User: The target is the bacterial large ribosomal subunit protein uL24, or possibly one domain of it.

Target sequence: MQKLKINDEVLVRSGRDKGKRGLILKLDYKNGRVLVKGVNLRKKAMRPSQANPNGGFVEAERSIAISTVGVVSPKSQKAGRVKIAEQGGKKVRVLVKCGSALK

Starting binder, an 84-residue minibinder: SKFDVKEIKKKYIQEIKQEIQEAIKKAQKNGEAVNPTKVKEELDKYVDKLRKALEEAGEDDPEDIIQPVYQIIWEVIEEAFFPD

Predicted structure:
């Protein structure tokens, strides 16, 4: 069971986007990276094509390190580290600082 | 009642790929830039349909199947927007 899941709300705890919150869009555990909606927005060039020969730019999220985010509990609104615990014979994710279960 | 989980997943992923291609084609006709995050958000309804189909098929933990589907969605989006 992974500690982070797509569509978790996270708080950025460090770096240039510290204090921003958003939903996880993409996870890359192999490289320790995460995409968070509205965080680390950069202009990215789109490929020129015959229908659009000049190409274009779109503003999109760039990944940040997983270590810089904390999961926000929807119940307590606290953000922090997640651990795997057992409740009723099933493994569940819980927020360490408040014990709130996550999905 | 856990039959055809692989076929259910394959069908919904195929529909998602088609919807991404349609969204890009529509934006190119209109001269609009297509935001990859907005495309992903519009595809959440197809992921919800897959989740419900897996639950109805008796899958014990549909999220173990759903989370990799989100990764596939982003792979398709990245290929369409940033092929390099």
């Amino acid at each position: 069971m992974q500690k982070l899941k797509i569509n978790d709300e996270v708080l950025v705890r460090s770096g240039r986007d510290k204090g921003k919150r958003g939903l996880i869009l993409k996870l890359d555990y192999k490289n320790g990276r995460v995409l968070v909606k509205g965080v680390n927005l950069r202009k990215k060039a789109m490929r020129p094509s015959q229908a659009n020969p000049n190409g274009g730019f779109v503003e999109a999220e760039r990944s940040i390190a997983i270590s810089t985010v904390g999961v926000v509990s929807p119940k307590s609104q606290k953000a922090g580290r997640v651990k795997i615990a057992e409740q009723g014979g099933k493994k569940v994710r819980v927020l360490v600082k408040c014990g709130s279960a996550l999905k | 009642s856990k039959f055809d989980v692989k076929e259910i997943k394959k069908k919904y992923i195929q529909e998602i790929k088609q919807e991404i291609q349609e969204a890009i084609k529509k934006a190119q006709k209109n001269g609009e830039a297509v935001n990859p995050t907005k495309v992903k958000e519009e595809l959440d309804k197809y992921v919800d349909k897959l989740r419900k189909a897996l639950e109805e098929a008796g899958e014990d933990d549909p999220e173990d199947i759903i989370q990799p589907v989100y990764q596939i969605i982003w792979e398709v989006i990245e290929e369409a927007f940033f092929p390099d």

What is the site like?

Advisor: It spans target strands and loops, mixing hydrophobic residues such as I6, L25, M46 and V58 with polar N7 and charged K26 and K37. Every structure here is predicted, and every change in binding is a computational model's estimate rather than a measurement.

User: The starting binder has no reliable pose, so its Q28 in helix 1 and D84 at the tail have no defined partners. What do Q28I and D84Q do?

Advisor: The predicted effect is positive, making this the running best. I28 grazes target A51 and N52, and Q84 grazes R47. Added hydrophobic surface or the lost charge could help, but the two are not separated.

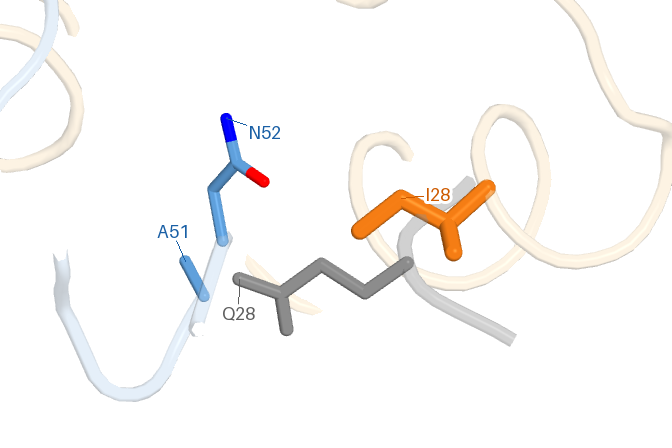
Q28I near target A51 and N52, with the old binder overlaid on the new pose; old side chains are gray, new ones orange and target residues blue. Only one of the repeated predictions is pictured each time, with dashes for its possible hydrogen bonds; the description keeps to bonds found in a majority of the models.

User: Binder T37, in helix 2, rests on target L25 and K37 and hydrogen-bonds to E61. Q67, in helix 3, lies against target K5 and I6 and hydrogen-bonds to I6's backbone. What about T37A with Q67D?

Advisor: The modelled interaction gets weaker, and the pose becomes uncertain. Aspartate may be unable to replace glutamine's backbone bond, though either replacement could be responsible.

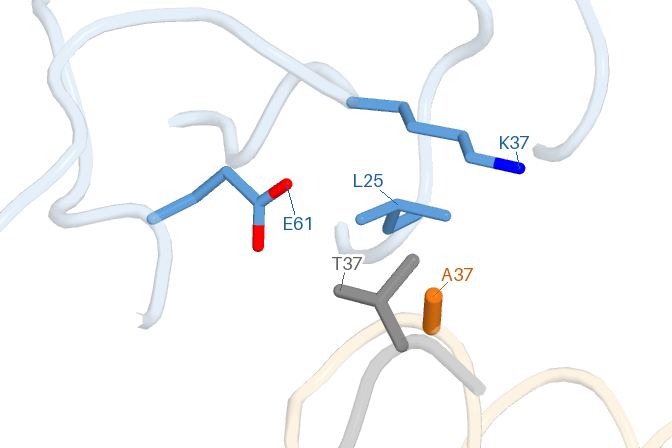
T37A with target L25, K37 and E61.

User: Binder E78, in helix 3, packs and forms a salt bridge with target K26, while tail residue P83 brushes R47. How do E78V and P83E fare?

Advisor: This candidate is far inferior by the score, with no dependable pose. Valine cannot pair with lysine's charge, and removing proline may also loosen the tail.

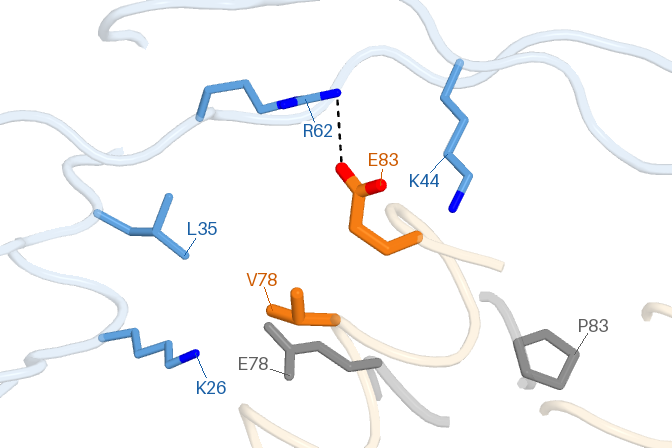
E78V and P83E with target K26, L35, K44 and R62.

User: Binder E41, in helix 2, forms a salt bridge with target K37, and A80, in helix 3, just reaches S49. And E41Q with A80G?

Advisor: The predicted effect is strongly negative, and placement is unreliable. Glutamine gives up the charge and glycine tends to destabilize helices, so both are suspects.

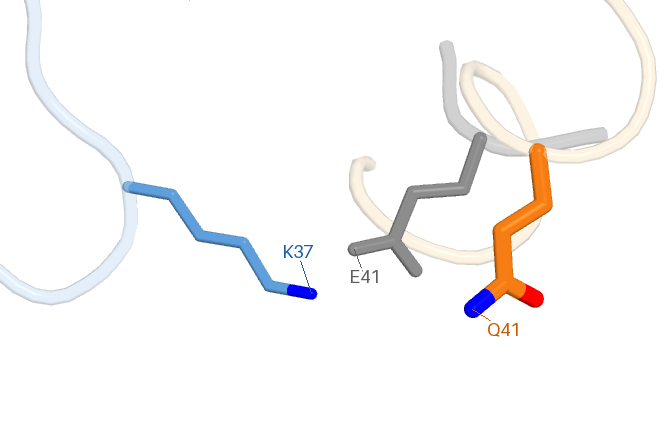
E41Q overlaid on the earlier pose, beside target K37.

User: What about I28V with E78S, where binder I28 grazes target A51 and N52 and E78 pairs with K26?

Advisor: The modelled interaction gets much weaker, leaving no trustworthy pose. Losing the K26 salt bridge is again a plausible cause, although the smaller valine may contribute.

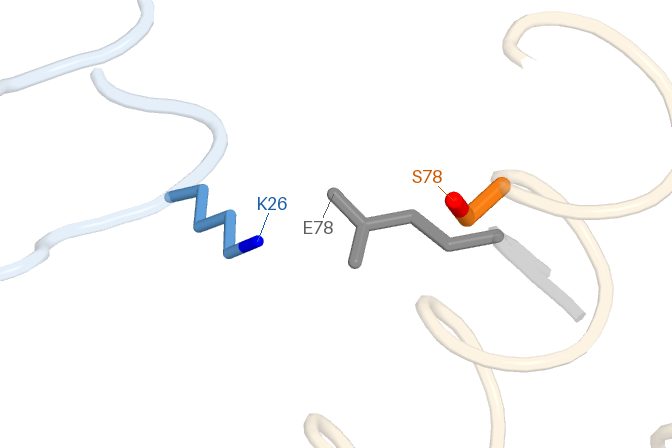
E78S overlaid on the earlier pose, beside target K26.

User: Suppose T37K and Q67M replace the binder residues contacting target L25, K37 and E61, and K5 and I6, respectively?

Advisor: By the score, that is far inferior, and the binder finds no clear position. The new lysine might repel target K37, while methionine lacks the amide that bonds to I6.

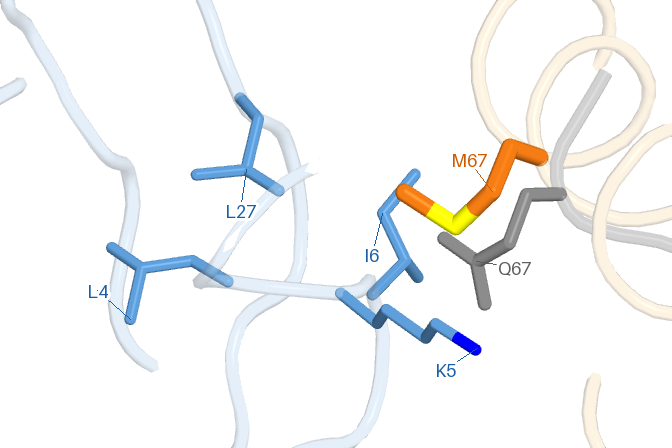
Q67M overlaid on the earlier pose, with target L4, K5, I6 and L27.

User: Binder N35, in the loop before helix 2, lightly touches target V58 and E59. What does N35R do?

Advisor: The modelled interaction gets stronger, so R35 joins the running best. It still only skims those residues, while binder F82 gains packing on target A60 and T37 loses its bond to E61. A positive charge may suit the nearby E59 and E61, but its own contacts don't explain the gain.

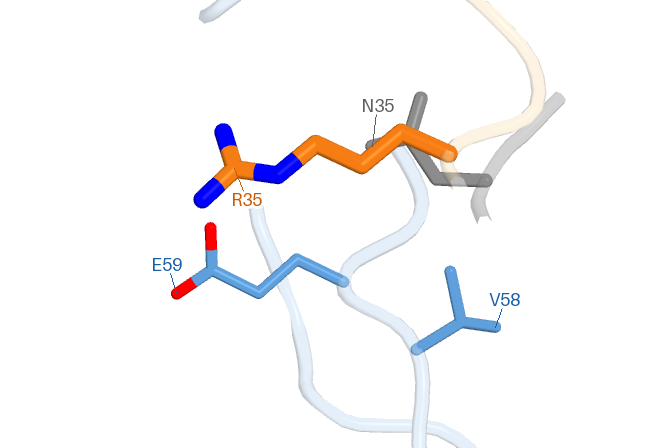
N35R with target V58 and E59.

User: Binder Q67 still packs on target K5 and I6 and bonds to I6's backbone. How about Q67E alone?

Advisor: The predicted effect is sharply negative, with no credible pose. Glutamate has nearly glutamine's shape but is charged and cannot donate a hydrogen bond, suggesting that the neutral amide matters.

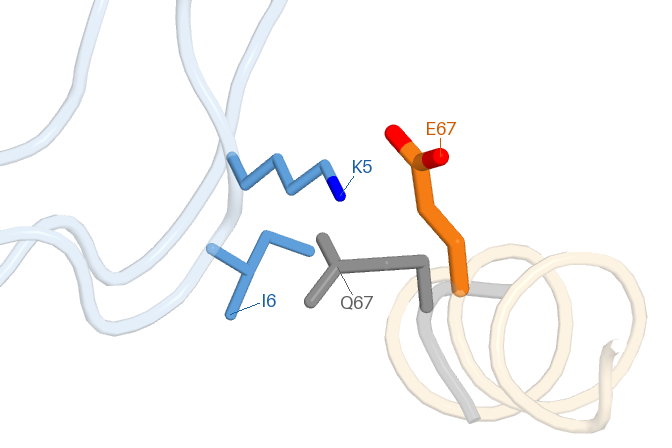
Q67E with target K5 and I6.

User: Binder T37 now only packs on target L25 and K37, and E75, in helix 3, has no lasting partner. What about T37A with E75D?

Advisor: This candidate is superior by the score, and both replacements carry forward. A37 keeps the packing, and D75 grazes target K26. Binder A33 now lies on target F57, and V34 forms backbone-to-backbone hydrogen bonds with F57 and E59, though binder K40 leaves L25 and F82 leaves M46. Alanine may let the loop settle against that strand, but D75 could share the credit. The earlier T37A loss now points toward Q67D.

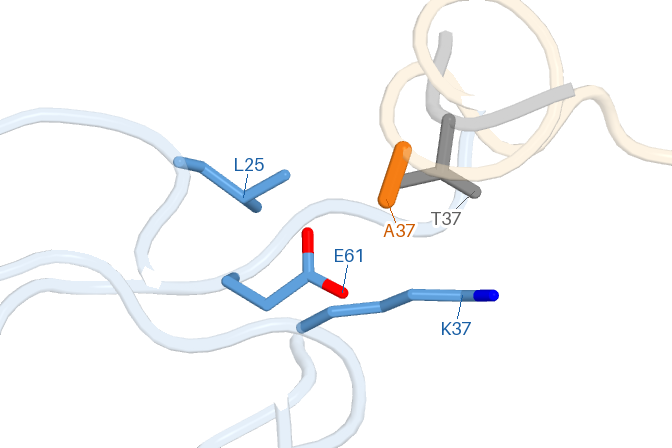
T37A with target L25, K37 and E61.

User: Binder Y70, in helix 3, packs on target I6 and N7 and hydrogen-bonds to N7. Tail residue F82 covers V58 and A60. What happens with Y70F and F82M?

Advisor: The modelled interaction gets far weaker, and the pose is in doubt. Losing either tyrosine's hydroxyl or F82's flat ring could explain it.

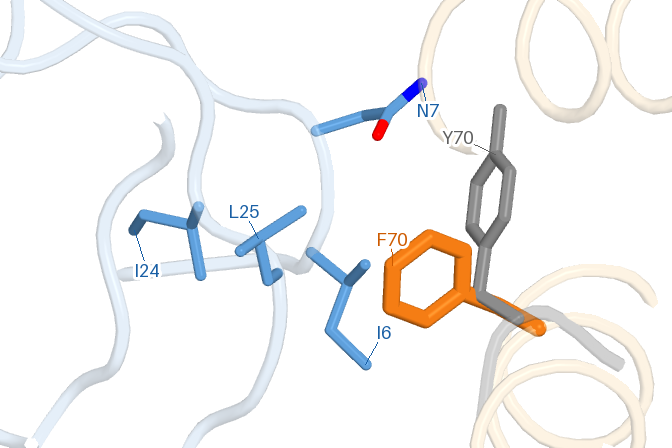
Y70F overlaid on the earlier pose, with target I6, N7, I24 and L25.

User: Binder Q71, in helix 3, makes glancing contact with target I6 and K26. And Q71N?

Advisor: Its predicted effect is strongly negative. N71 grazes only I6, the pose shifts, and binder I28 loses its packing on target N52. Glutamine's extra reach may help position the helix.

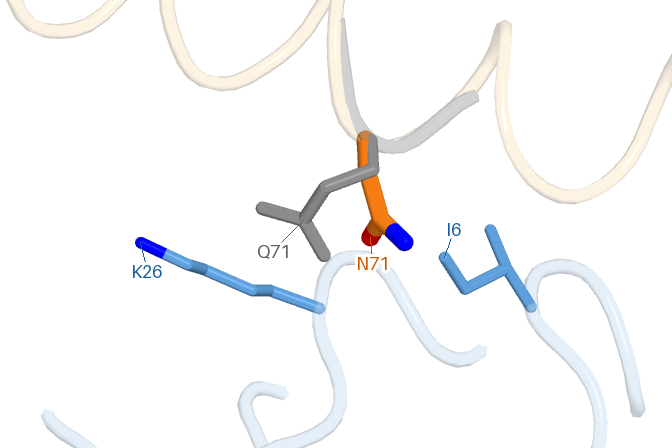
Q71N with target I6 and K26.

User: Binder K9, in helix 1, has no consistent target contact. What does K9V do?

Advisor: It is much inferior by the score. V9 has no steady partner either, so contacts offer no explanation. Valine's poorer fit in helices or the lost charge might matter.

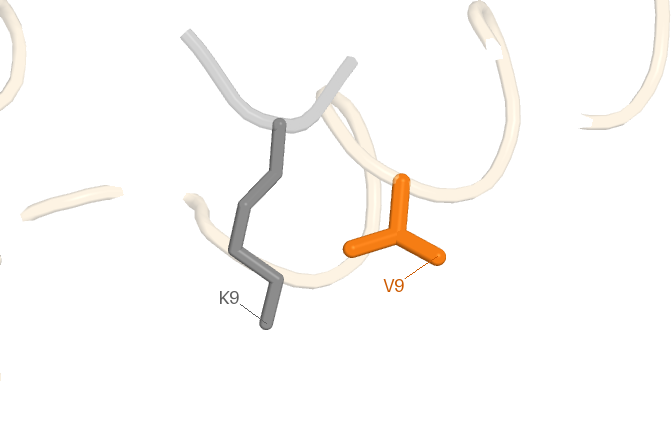
K9V, with no target residue close enough to draw.

User: In binder helix 2, P36 sits on target V58 and A60, and D44 hydrogen-bonds to N7. How do P36I and D44K fare?

Advisor: The modelled interaction gets much weaker, without a reliable pose. Proline may shape the helix's start, and lysine reverses D44's charge; either loss could be decisive.

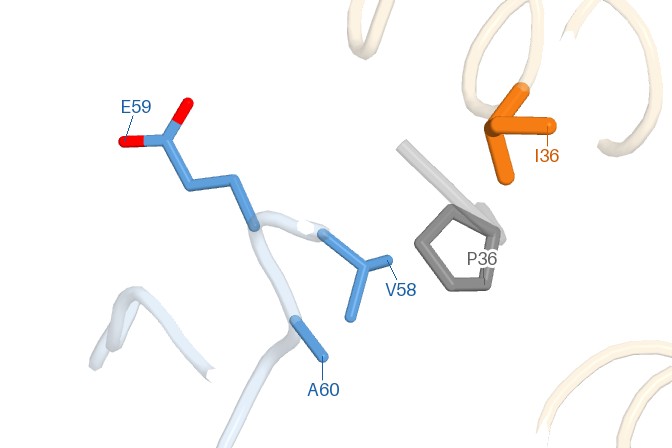
P36I overlaid on the earlier pose, with target V58, E59 and A60.

User: What about Q67D with F82A, given binder Q67's contacts with target K5 and I6, and F82's with V58 and A60?

Advisor: The predicted effect is heavily negative, and no convincing pose emerges. The amide and the ring both disappear, probably loosening separate parts of the interface.

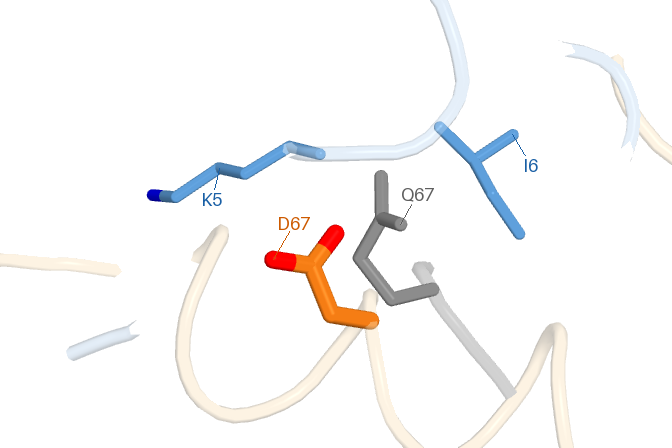
Q67D with target K5 and I6.

User: Binder F81, in helix 3, rests against target M46. What does F81W do?

Advisor: By the score, it is far inferior. W81 keeps that packing and adds a backbone bond with target R47, but binder A33 loses F57 and V34 loses its strand pairing. The larger ring may displace that loop.

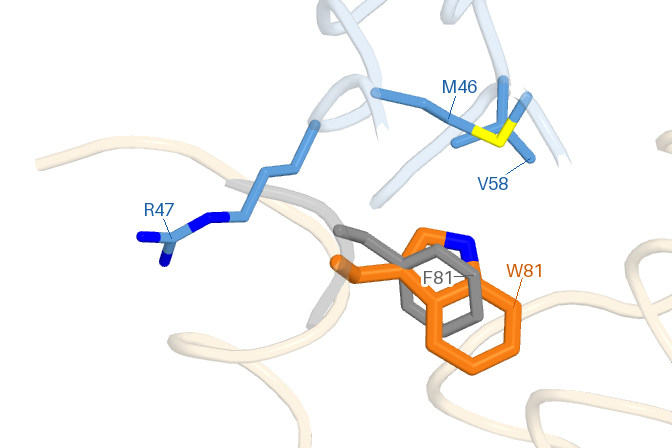
F81W with target M46, R47 and V58.

User: Binder A37 packs on target L25 and K37, and E78 pairs with K26. And A37G with E78I?

Advisor: The modelled interaction gets far weaker. G37 merely brushes target L25, K37 and E61, and I78 has no steady partner. Binder D75 takes over the K26 salt bridge, K25 packs on target A51 and K40 on L25, yet the A33 and V34 contacts vanish. Glycine may pack too little, or D75 may substitute poorly for E78.

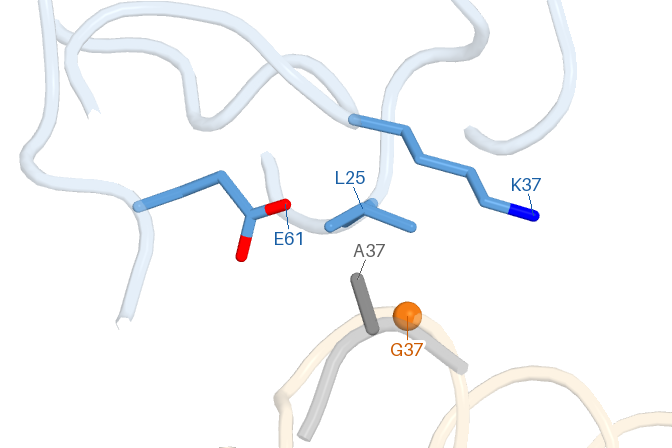
A37G with target L25, K37 and E61.

User: Binder E41 pairs with target K37, and P83 skims R47. What about E41L with P83F?

Advisor: The predicted effect is strongly negative. L41 packs on K37 without a salt bridge, and F83 still only skims R47. Packing probably cannot replace the charge pair, though losing proline may also count.

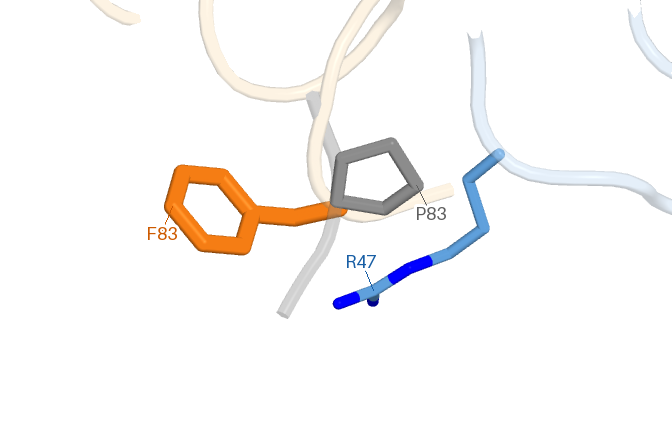
P83F with target R47.

User: Which design comes out best overall?

Advisor: The one carrying Q28I, N35R, T37A, E75D and D84Q. It is far superior to the start by the score, with a confidently predicted interface.

Final sequence: SKFDVKEIKKKYIQEIKQEIQEAIKKAIKNGEAVRPAKVKEELDKYVDKLRKALEEAGEDDPEDIIQPVYQIIWDVIEEAFFPQ

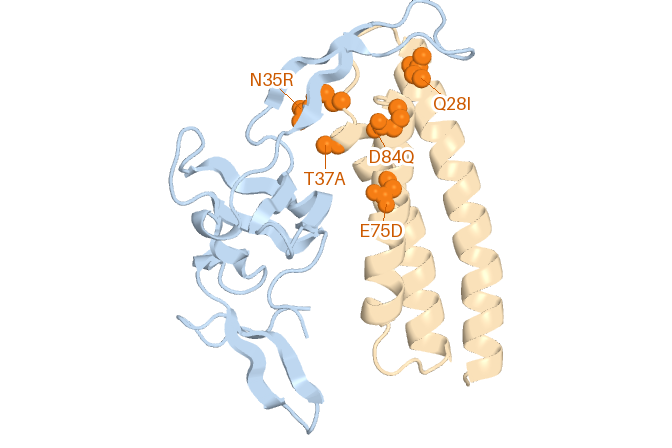
The final complex, with the target pale blue, the binder pale orange and side chains that differ from the start as orange spheres.

User: What does this target want from a binder?

Advisor: The predictions favor a loop whose V34 backbone pairs with target F57 and E59, followed by small A37 against L25 and K37. In the final model, binder R35 also packs on target L41 and forms a salt bridge with E61.

They favor hydrophobic packing from binder P36 and F82 on target V58 and A60, F81 on M46, and W74, never varied, on L25, K26 and L35. Polar partners appear important too: binder Q67's amide for the target I6 backbone, Y70 and D44 for N7, and acidic E41 and E78 for K37 and K26.

Single replacements argue against an acid at binder position 67, a shorter residue at 71, a larger ring at 81 and valine at 9. Paired replacements suggest, less firmly, avoiding lysine or glycine at 37 and the loss of either acid facing those target lysines.